# Nanobody swaps against the UPF0235 protein F2940_03195

The target is F2940_03195, a UPF0235 family protein from an Actinomycetota bacterium, or possibly one domain of it. The site spans its N-terminal region, a strand with an adjoining loop, a little of a helix and the C-terminal tail.

Target sequence: MNDPHLWWEGTATGMNLFVRVVPGAKKSEIAAITAEYVRIRLHAQAVEGQANAELLRFIAQWCNVRKSAVSLVNGEHARLKKVAIDGLYCPPDTTMF

Starting nanobody: QVQLVESGGGLVQPGGSLRLSCVASGFTISKDFINWFRQAPGKEREFVAGVWGRRGYTYYADSVKGRFTVSRDDAKNTVYLQMNSLKPEDTGVYYCKRYIKRSPEPLWGQGTQVTVSS

Here is the predicted structure of the unmutated complex.
């Protein structure tokens, strides 16, 4: 039984996050959590996927998982991005909120 | 032993209020995701409201926003659901659910019945 559509969901091998990104920030951080997505500010410019690379790096750091455990499932060009995290079945705590 | 136990359900008239409790044993809830779900007869379990993390961030399904409030008492290892302005469509068994970071299988409580009827 999957959870309702929240900003995250469990999978057979881990979890997915639903993310909206805001590039060009002074530091990467979680800006807001809503019922449907987490908004993440990124210290990166949108150049040849650099924003996506910083997103995955930031999520790996936040979740304390290897970078290889974090991947972009879809939404490279969409307002809402879906990020998979293997081996972690719910989001960890965050000091930002 | 590790468990969640819900209590506080009952029969109430429309417009009334109830306060549910979810007491945790065998682990500490202060950093966890603890969600309330409900299940009406003949329907699937649906998310109601939850609380997450050391700062106690709360979140709600649209159908209960403004009427229900989640809170957590870390000293009592308990999550509460205050339900106000109850409607017949709030009728169901209410469960709390703990998510486990390293396991695909969550922990569920046994549930407490809420009936809203004239």
């Amino acid at each position: 039984m999957n959870d309702p559509h929240l900003w995250w969901e469990g999978t057979a091998t881990g979890m997915n996050l639903f993310v909206r990104v805001v590039p060009g920030a002074k530091k990467s951080e979680i800006a807001a959590i809503t019922a449907e997505y987490v908004r993440i500010r990124l210290h990166a410019q949108a150049v040849e996927g650099q924003a996506n690379a910083e997103l995955l790096r930031f999520i790996a750091q936040w979740c304390n998982v290897r970078k290889s455990a974090v991947s972009l499932v879809n939404g490279e060009h969409a307002r809402l991005k879906k990020v998979a995290i293997d081996g972690l079945y719910c989001p960890p705590d965050t000091t930002m909120f | 032993q590790v468990q969640l136990v819900e209590s506080g359900g009952g029969l109430v008239q429309p417009g009334g209020s109830l306060r549910l409790s979810c007491v945790a044993s065998g682990f500490t809830i202060s950093k966890d995701f603890i969600n309330w779900f409900r299940q009406a007869p003949g329907k699937e379990r649906e998310f109601v409201a939850g609380v997450w993390g050391r700062r106690g961030y709360t979140y709600y399904a649209d159908s209960v926003k403004g009427r229900f409030t989640v809170s957590r008492d870390d000293a009592k290892n308990t999550v509460y659901l205050q339900m106000n302005s109850l409607k017949p469509e709030d009728t169901g068994v209410y469960y709390c659910k703990r998510y486990i970071k390293r396991s695909p299988e969550p922990l569920w409580g046994q549930g407490t019945q809420v009936t809203v009827s004239s």

All structures and binding outcomes here are computed, not measured. Numbering is sequential along each chain, with no antibody scheme. Every swap is in the binder, and each variant is compared with the parent, the best design so far.

## Y57F and I100F

What happens with Y57F in CDR2 and I100F in CDR3? The pair is expected to help and is carried forward. Binder F57 keeps its packing on target F97 and adds I33, a hydrophobic partner suited to its ring. Position 100 still only grazes the target. Neither swap can be credited alone.

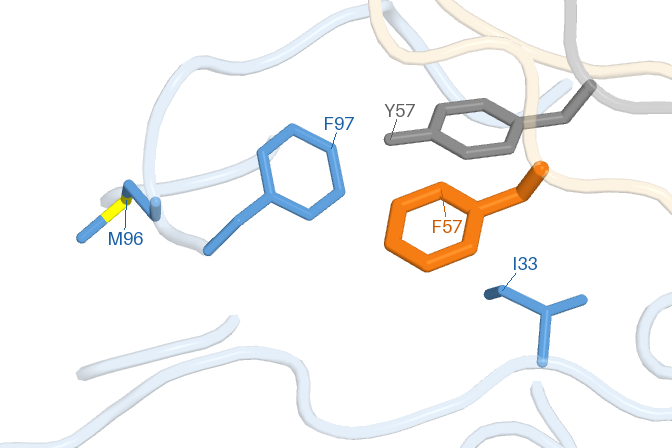
Y57F is shown with target I33, M96 and F97, the old side chain in gray, the new in orange and the target in blue. Each close-up shows one of several predicted models, with close polar atoms joined by dashes; the discussion ignores those that don't recur across predictions.

## R55V, Y99M and K101L

How does R55V in CDR2 fare with Y99M and K101L in CDR3? Together they are expected to hurt, so the parent stays. The binder still meets target F97 through position 55, W8 and C90 through 99, and the L88–P92 stretch through 101. These unchanged contacts leave the setback unexplained.

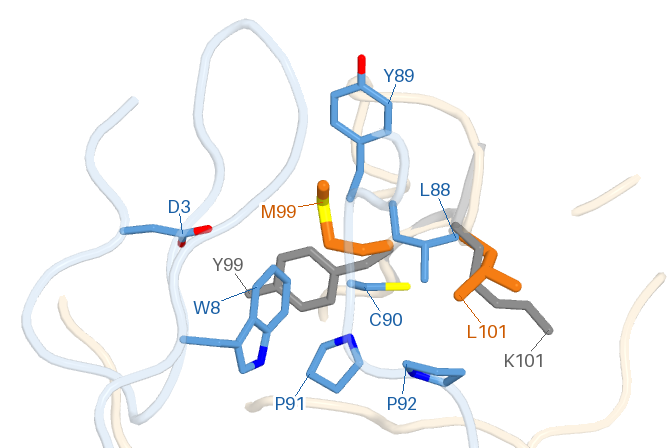
K101L and Y99M are shown with target W8 and L88–P92.

## F57I, Y99G and S103Y

What follows from F57I in CDR2 plus Y99G and S103Y in CDR3? This variant is expected to hurt binding badly and is dropped. No reliable binding arrangement emerges. The parent's rings at 57 and 99 cover target I33/F97 and W8/C90, so removing both is a plausible, unproven cause.

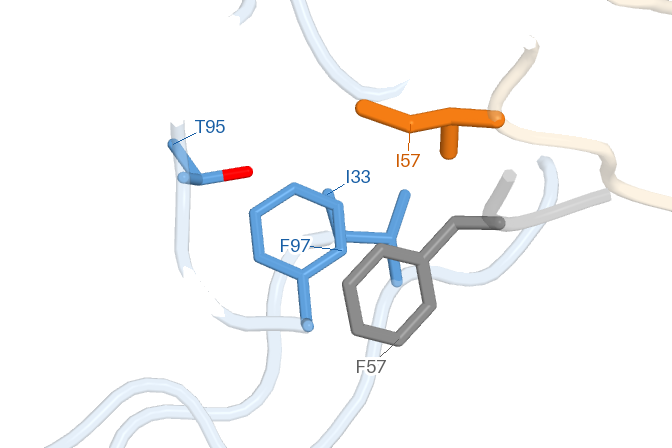
F57I is shown with target I33, T95 and F97.

## Y59L

Can leucine stand in for tyrosine at CDR2 position 59? The swap is expected to hurt and is not kept. Binder Y59 lies across target W7, I33, T34 and A35, whereas leucine reaches only T34. A broad ring probably covers this surface better than a short, branched side chain.

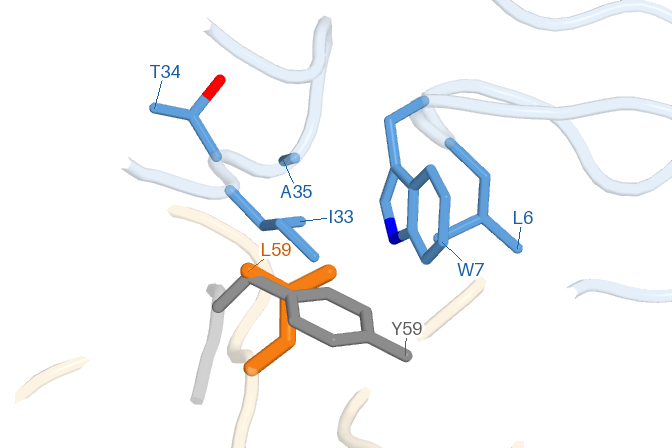
Y59L is shown with target W7, I33, T34 and A35.

## R54S, Y99P and F100Y

What comes of R54S in CDR2 with Y99P and F100Y in CDR3? They are expected to hurt a great deal, and the parent stands. Binder S54 hydrogen-bonds to target D93 but loses arginine's salt bridge and packing. Binder P99 still meets target W8 and C90, though proline may strain the loop, and position 100 remains peripheral. The blame cannot be divided.

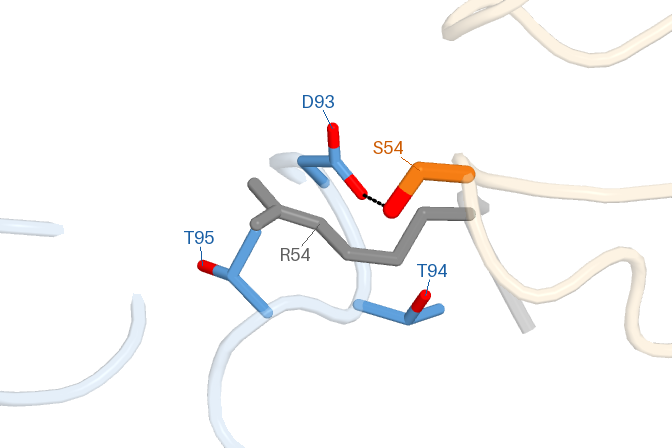
R54S is shown with target D93, T94 and T95.

## N35K, G53E and F57L

Where does N35K in CDR1 lead, combined with G53E and F57L in CDR2? The set is expected to hurt and is discarded. The binder shifts, and K35, replacing a marginal asparagine, forms a salt bridge with target D3 and hydrogen bonds with P4 and H5. However, binder E53 puts negative charge beside target D93, and L57 loses the ring's hold on target I33 and F97. These costs may outweigh the new bonds.

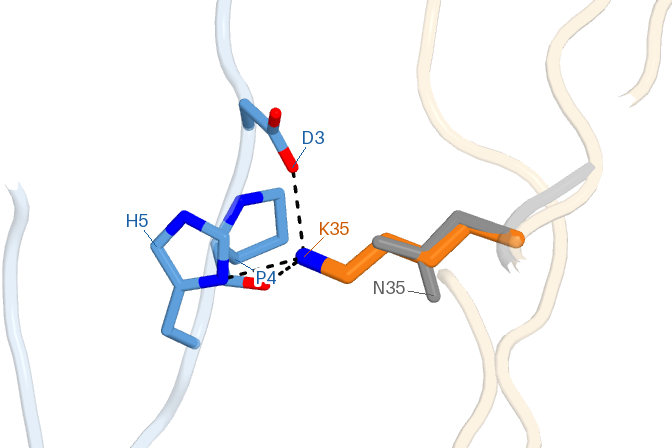
N35K is shown with target D3, P4 and H5, the old binder laid onto the new pose.

## Y59F

What if Y59F removes just the hydroxyl from this CDR2 ring? That is expected to hurt, so tyrosine stays. Its packing on target W7 and I33–A35 dwindles to glancing contact. In this parent, the hydroxyl may help seat the ring.

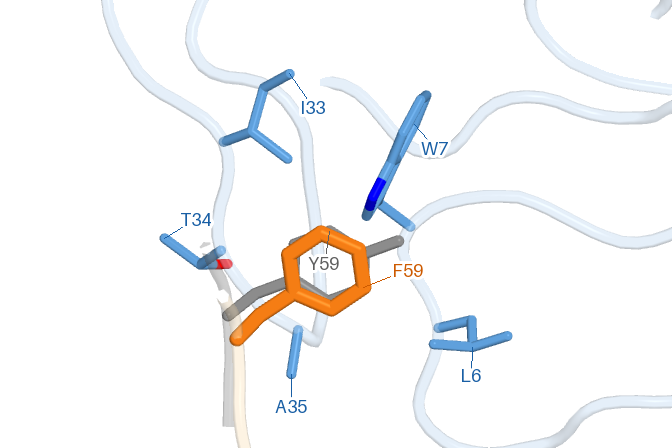
Y59F is shown with target W7, I33, T34 and A35.

## K31R, W52F and Y99K

How do K31R in CDR1, W52F in CDR2 and Y99K in CDR3 affect binding? They are expected to hurt severely and are rejected. Binder F52 keeps target W7, P91 and P92 but loses I33, W62, F97 and tryptophan's hydrogen bond to the P91 backbone. Positions 31 and 99 keep their partners, though K99 brings charge to a nonpolar patch. Either that or the smaller ring could contribute.

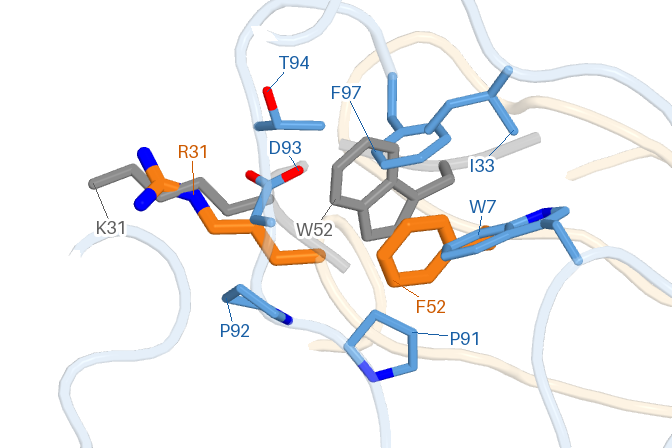
W52F and K31R are shown with target W7, I33, P91–T94 and F97.

## K31T, F33L and W52Y

What is the effect of K31T and F33L in CDR1 with W52Y in CDR2? The combination is expected to help and becomes the parent. Binder Y52 keeps most of tryptophan's packing and hydrogen-bonds to target W62 and the P92 backbone, suggesting that a ring with a polar tip suits this pocket. Binder T31 adds target T94 to its D93 contact, while L33 keeps target W8 and P91 but releases C90. The credit belongs to the set.

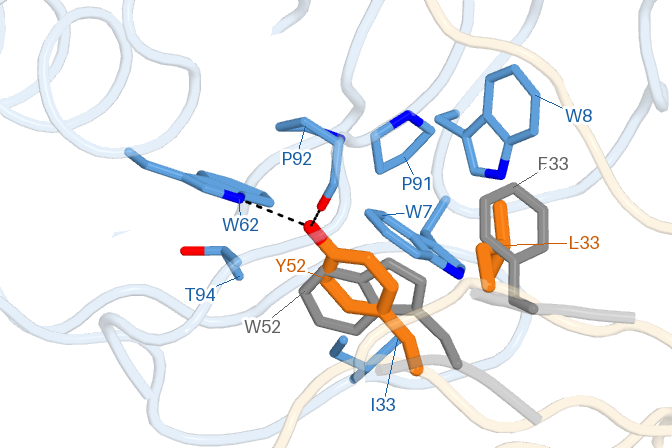
W52Y and F33L are shown with target W7, W8, I33, W62, P91 and P92.

## D32A

What does D32A do in CDR1? It is expected to help and is carried forward. Binder D32 sits close to the likewise negative target D93. Alanine hardly touches that residue, but binder R98 now forms a salt bridge with it. The gain probably comes from relieving repulsion and letting opposite charges pair.

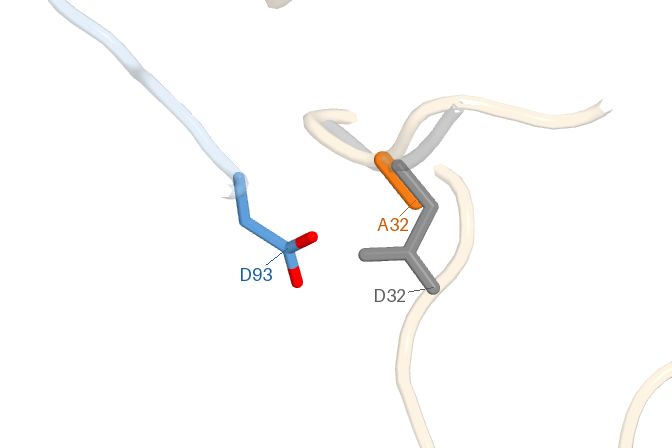
D32A is shown with target D93.

## K101Q

Does K101Q in CDR3 change the outlook? It is expected to make little difference, so lysine stays. Both residues pack on target L88 and share a backbone hydrogen bond with Y89, and glutamine also reaches target P92. The positive charge appears dispensable.

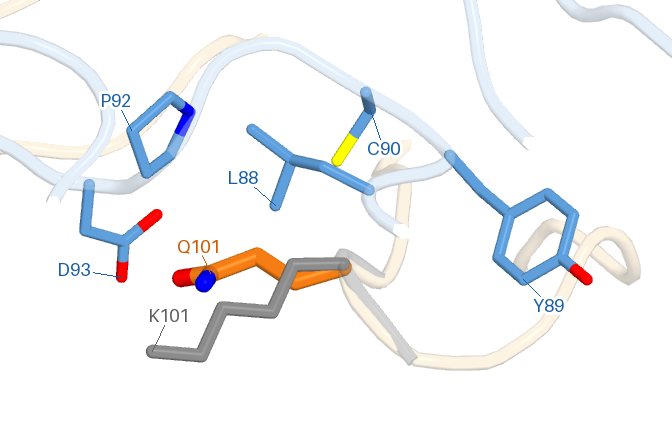
K101Q is shown with target L88, Y89, C90 and P92.

## R98K

How does lysine compare with arginine at CDR3 position 98? Binding is expected to stay about level, and the parent is retained. Lysine preserves the salt bridge to target D93, so either positive group seems adequate.

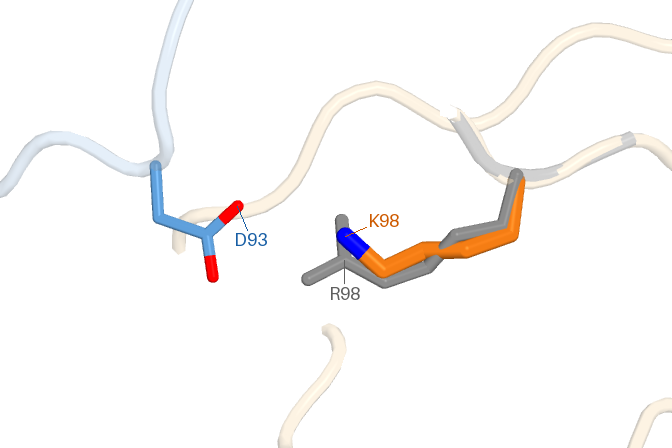
R98K is shown with target D93.

## Y59F in the current parent

What does Y59F in CDR2 do in this background? It is expected neither to help nor to hurt, and is not adopted. Phenylalanine now keeps the packing on target W7, I33 and T34, losing only A35. Given the earlier result, the hydroxyl's value seems to depend on the surrounding residues.

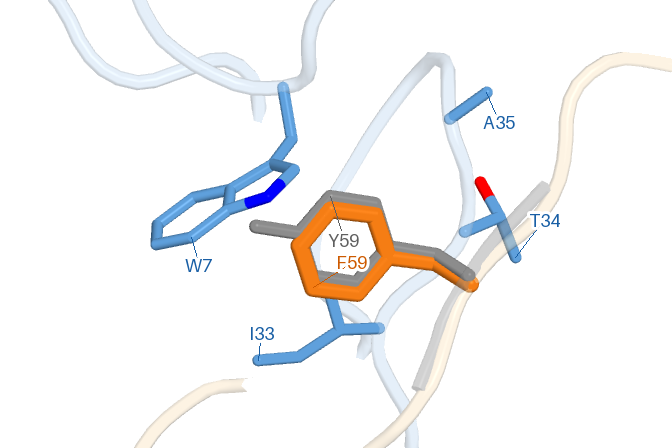
Y59F is shown with target W7, I33, T34 and A35.

## G53N and F57S

What happens when CDR2 takes G53N and F57S? The pair is expected to hurt greatly and is set aside. Binder N53 packs on target F97, which glycine only brushes, but S57 loses target I30, A32 and I33. Binder T31 also lets go of target T94 and T95. Serine is probably too small and polar for this patch, although replacing glycine may also distort the loop.

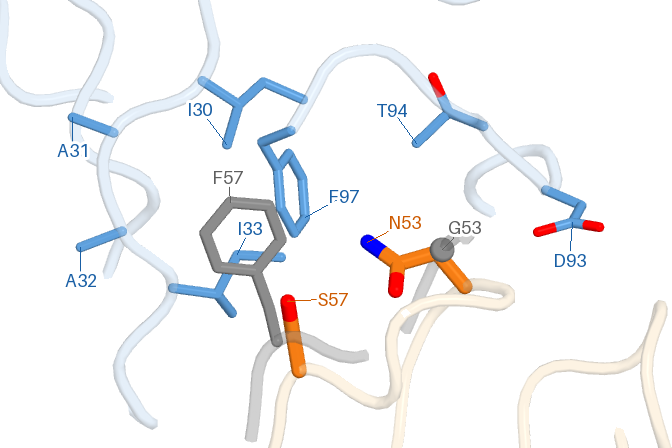
F57S and G53N are shown with target I30–I33, T94 and F97.

## T58R

What about T58R in CDR2? It is expected to leave binding much the same, so threonine remains. Both residues merely skim target I33, offering the new charge no evident partner.

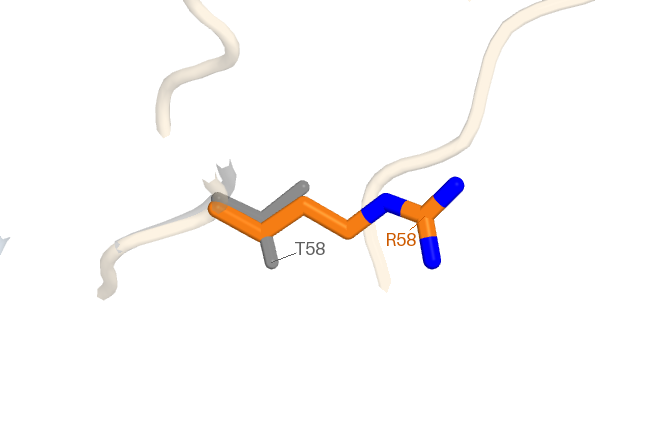
T58R is shown with no target residue near enough to draw.

## Y52V and Y59W

How do Y52V and Y59W play out in CDR2? They are expected to hurt sharply, and neither is kept. Binder V52 only grazes target W7 and I33, giving up tyrosine's extensive packing and its hydrogen bonds to target W62 and P92. Binder W59 retains its predecessor's partners, making the emptied pocket at 52 the likelier cause.

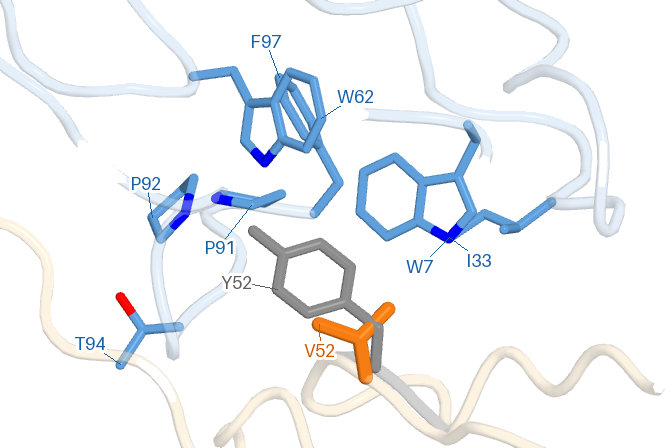
Y52V is shown with target W7, I33, W62, P91, P92 and F97.

## F57Y

What does F57Y, restoring the starting CDR2 residue, bring? It is expected to have little effect, so phenylalanine stays. Tyrosine covers the same target residues, I30, A32, I33 and F97, and adds a hydrogen bond to the I30 backbone. The ring seems to matter more than the hydroxyl.

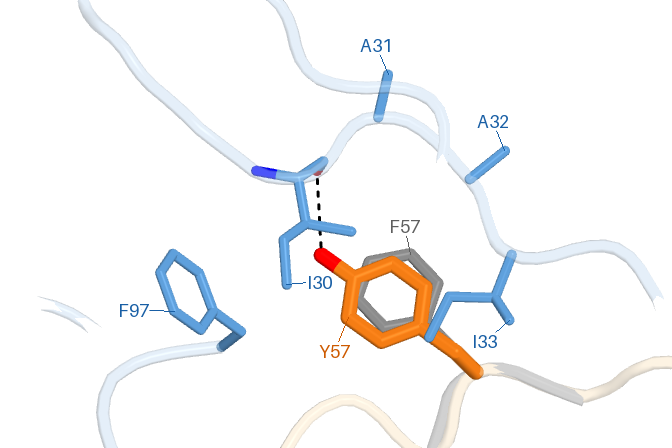
F57Y is shown with target I30–I33 and F97.

## Y99F and S103W

How does CDR3 respond to Y99F and S103W? The two are expected to hurt and are dropped. Binder F99 still packs on target W8 and C90, while W103 finds no lasting contact where serine brushes target Y89. These small differences do not explain the decline.

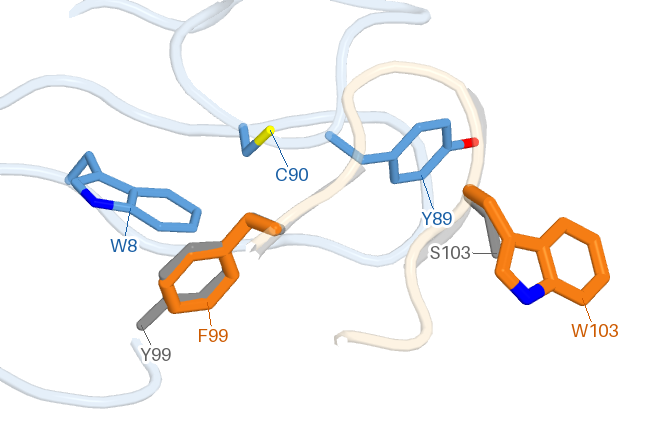
Y99F and S103W are shown with target W8, Y89 and C90.

## R54K

What results from R54K in CDR2? Binding is expected to hold steady, and arginine is retained. Both residues pack on target T95 and make backbone hydrogen bonds with T94 and F97, which need no particular side-chain tip.

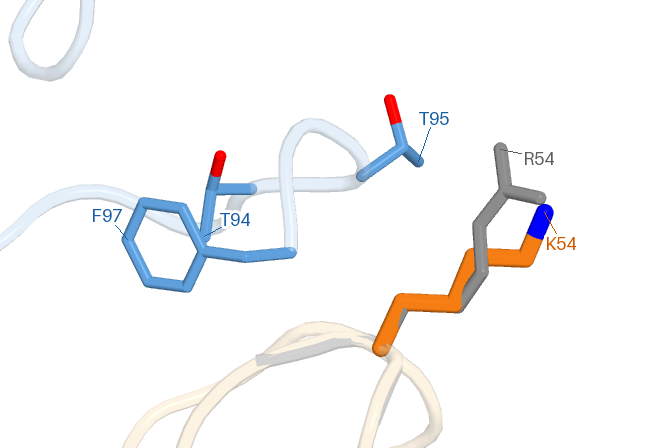
R54K is shown with target T94, T95 and F97.

## The resulting design

The best design carries K31T, D32A, F33L, W52Y, Y57F and I100F. It is expected to bind far better than the start, and its interface is modelled with confidence.

Final nanobody: QVQLVESGGGLVQPGGSLRLSCVASGFTISTALINWFRQAPGKEREFVAGVYGRRGFTYYADSVKGRFTVSRDDAKNTVYLQMNSLKPEDTGVYYCKRYFKRSPEPLWGQGTQVTVSS

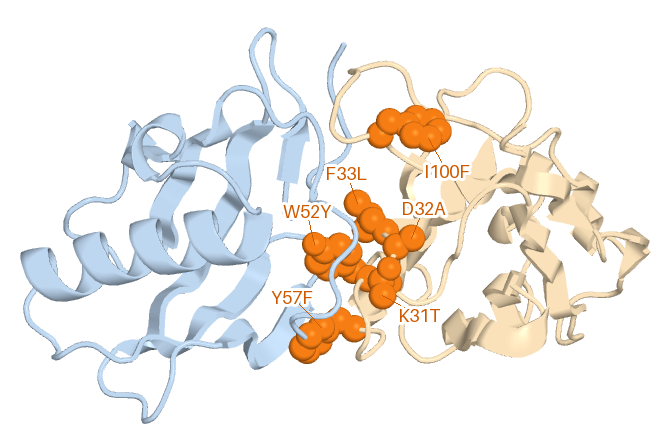
The final complex shows the target in pale blue, the binder in pale orange and the side chains that differ from the start as orange spheres.

## What this target wants

The predictions favor an aromatic CDR2. Binder 52 suits a ring with a hydrogen-bond donor, such as tyrosine, among target W7, I33, W62, P91 and P92. Binder 57 takes phenylalanine or tyrosine against target I30, A32, I33 and F97. At binder 59, tyrosine is the safest cover for target W7 and I33–A35.

Near target D93, the models favor a small, neutral residue at binder 32 and a positive one at 98. Binder 31, 54, 55 and 101 make backbone hydrogen bonds with the target's tail, and binder L33 and Y99 cover target W8. Keeping Y99 is prudent: every variant replacing it is expected to hurt, though none changes it alone.

The predictions argue against acidic side chains beside target D93 and against nonaromatic replacements at binder 52, 57 and 59, although among those replacements only Y59L is tested by itself.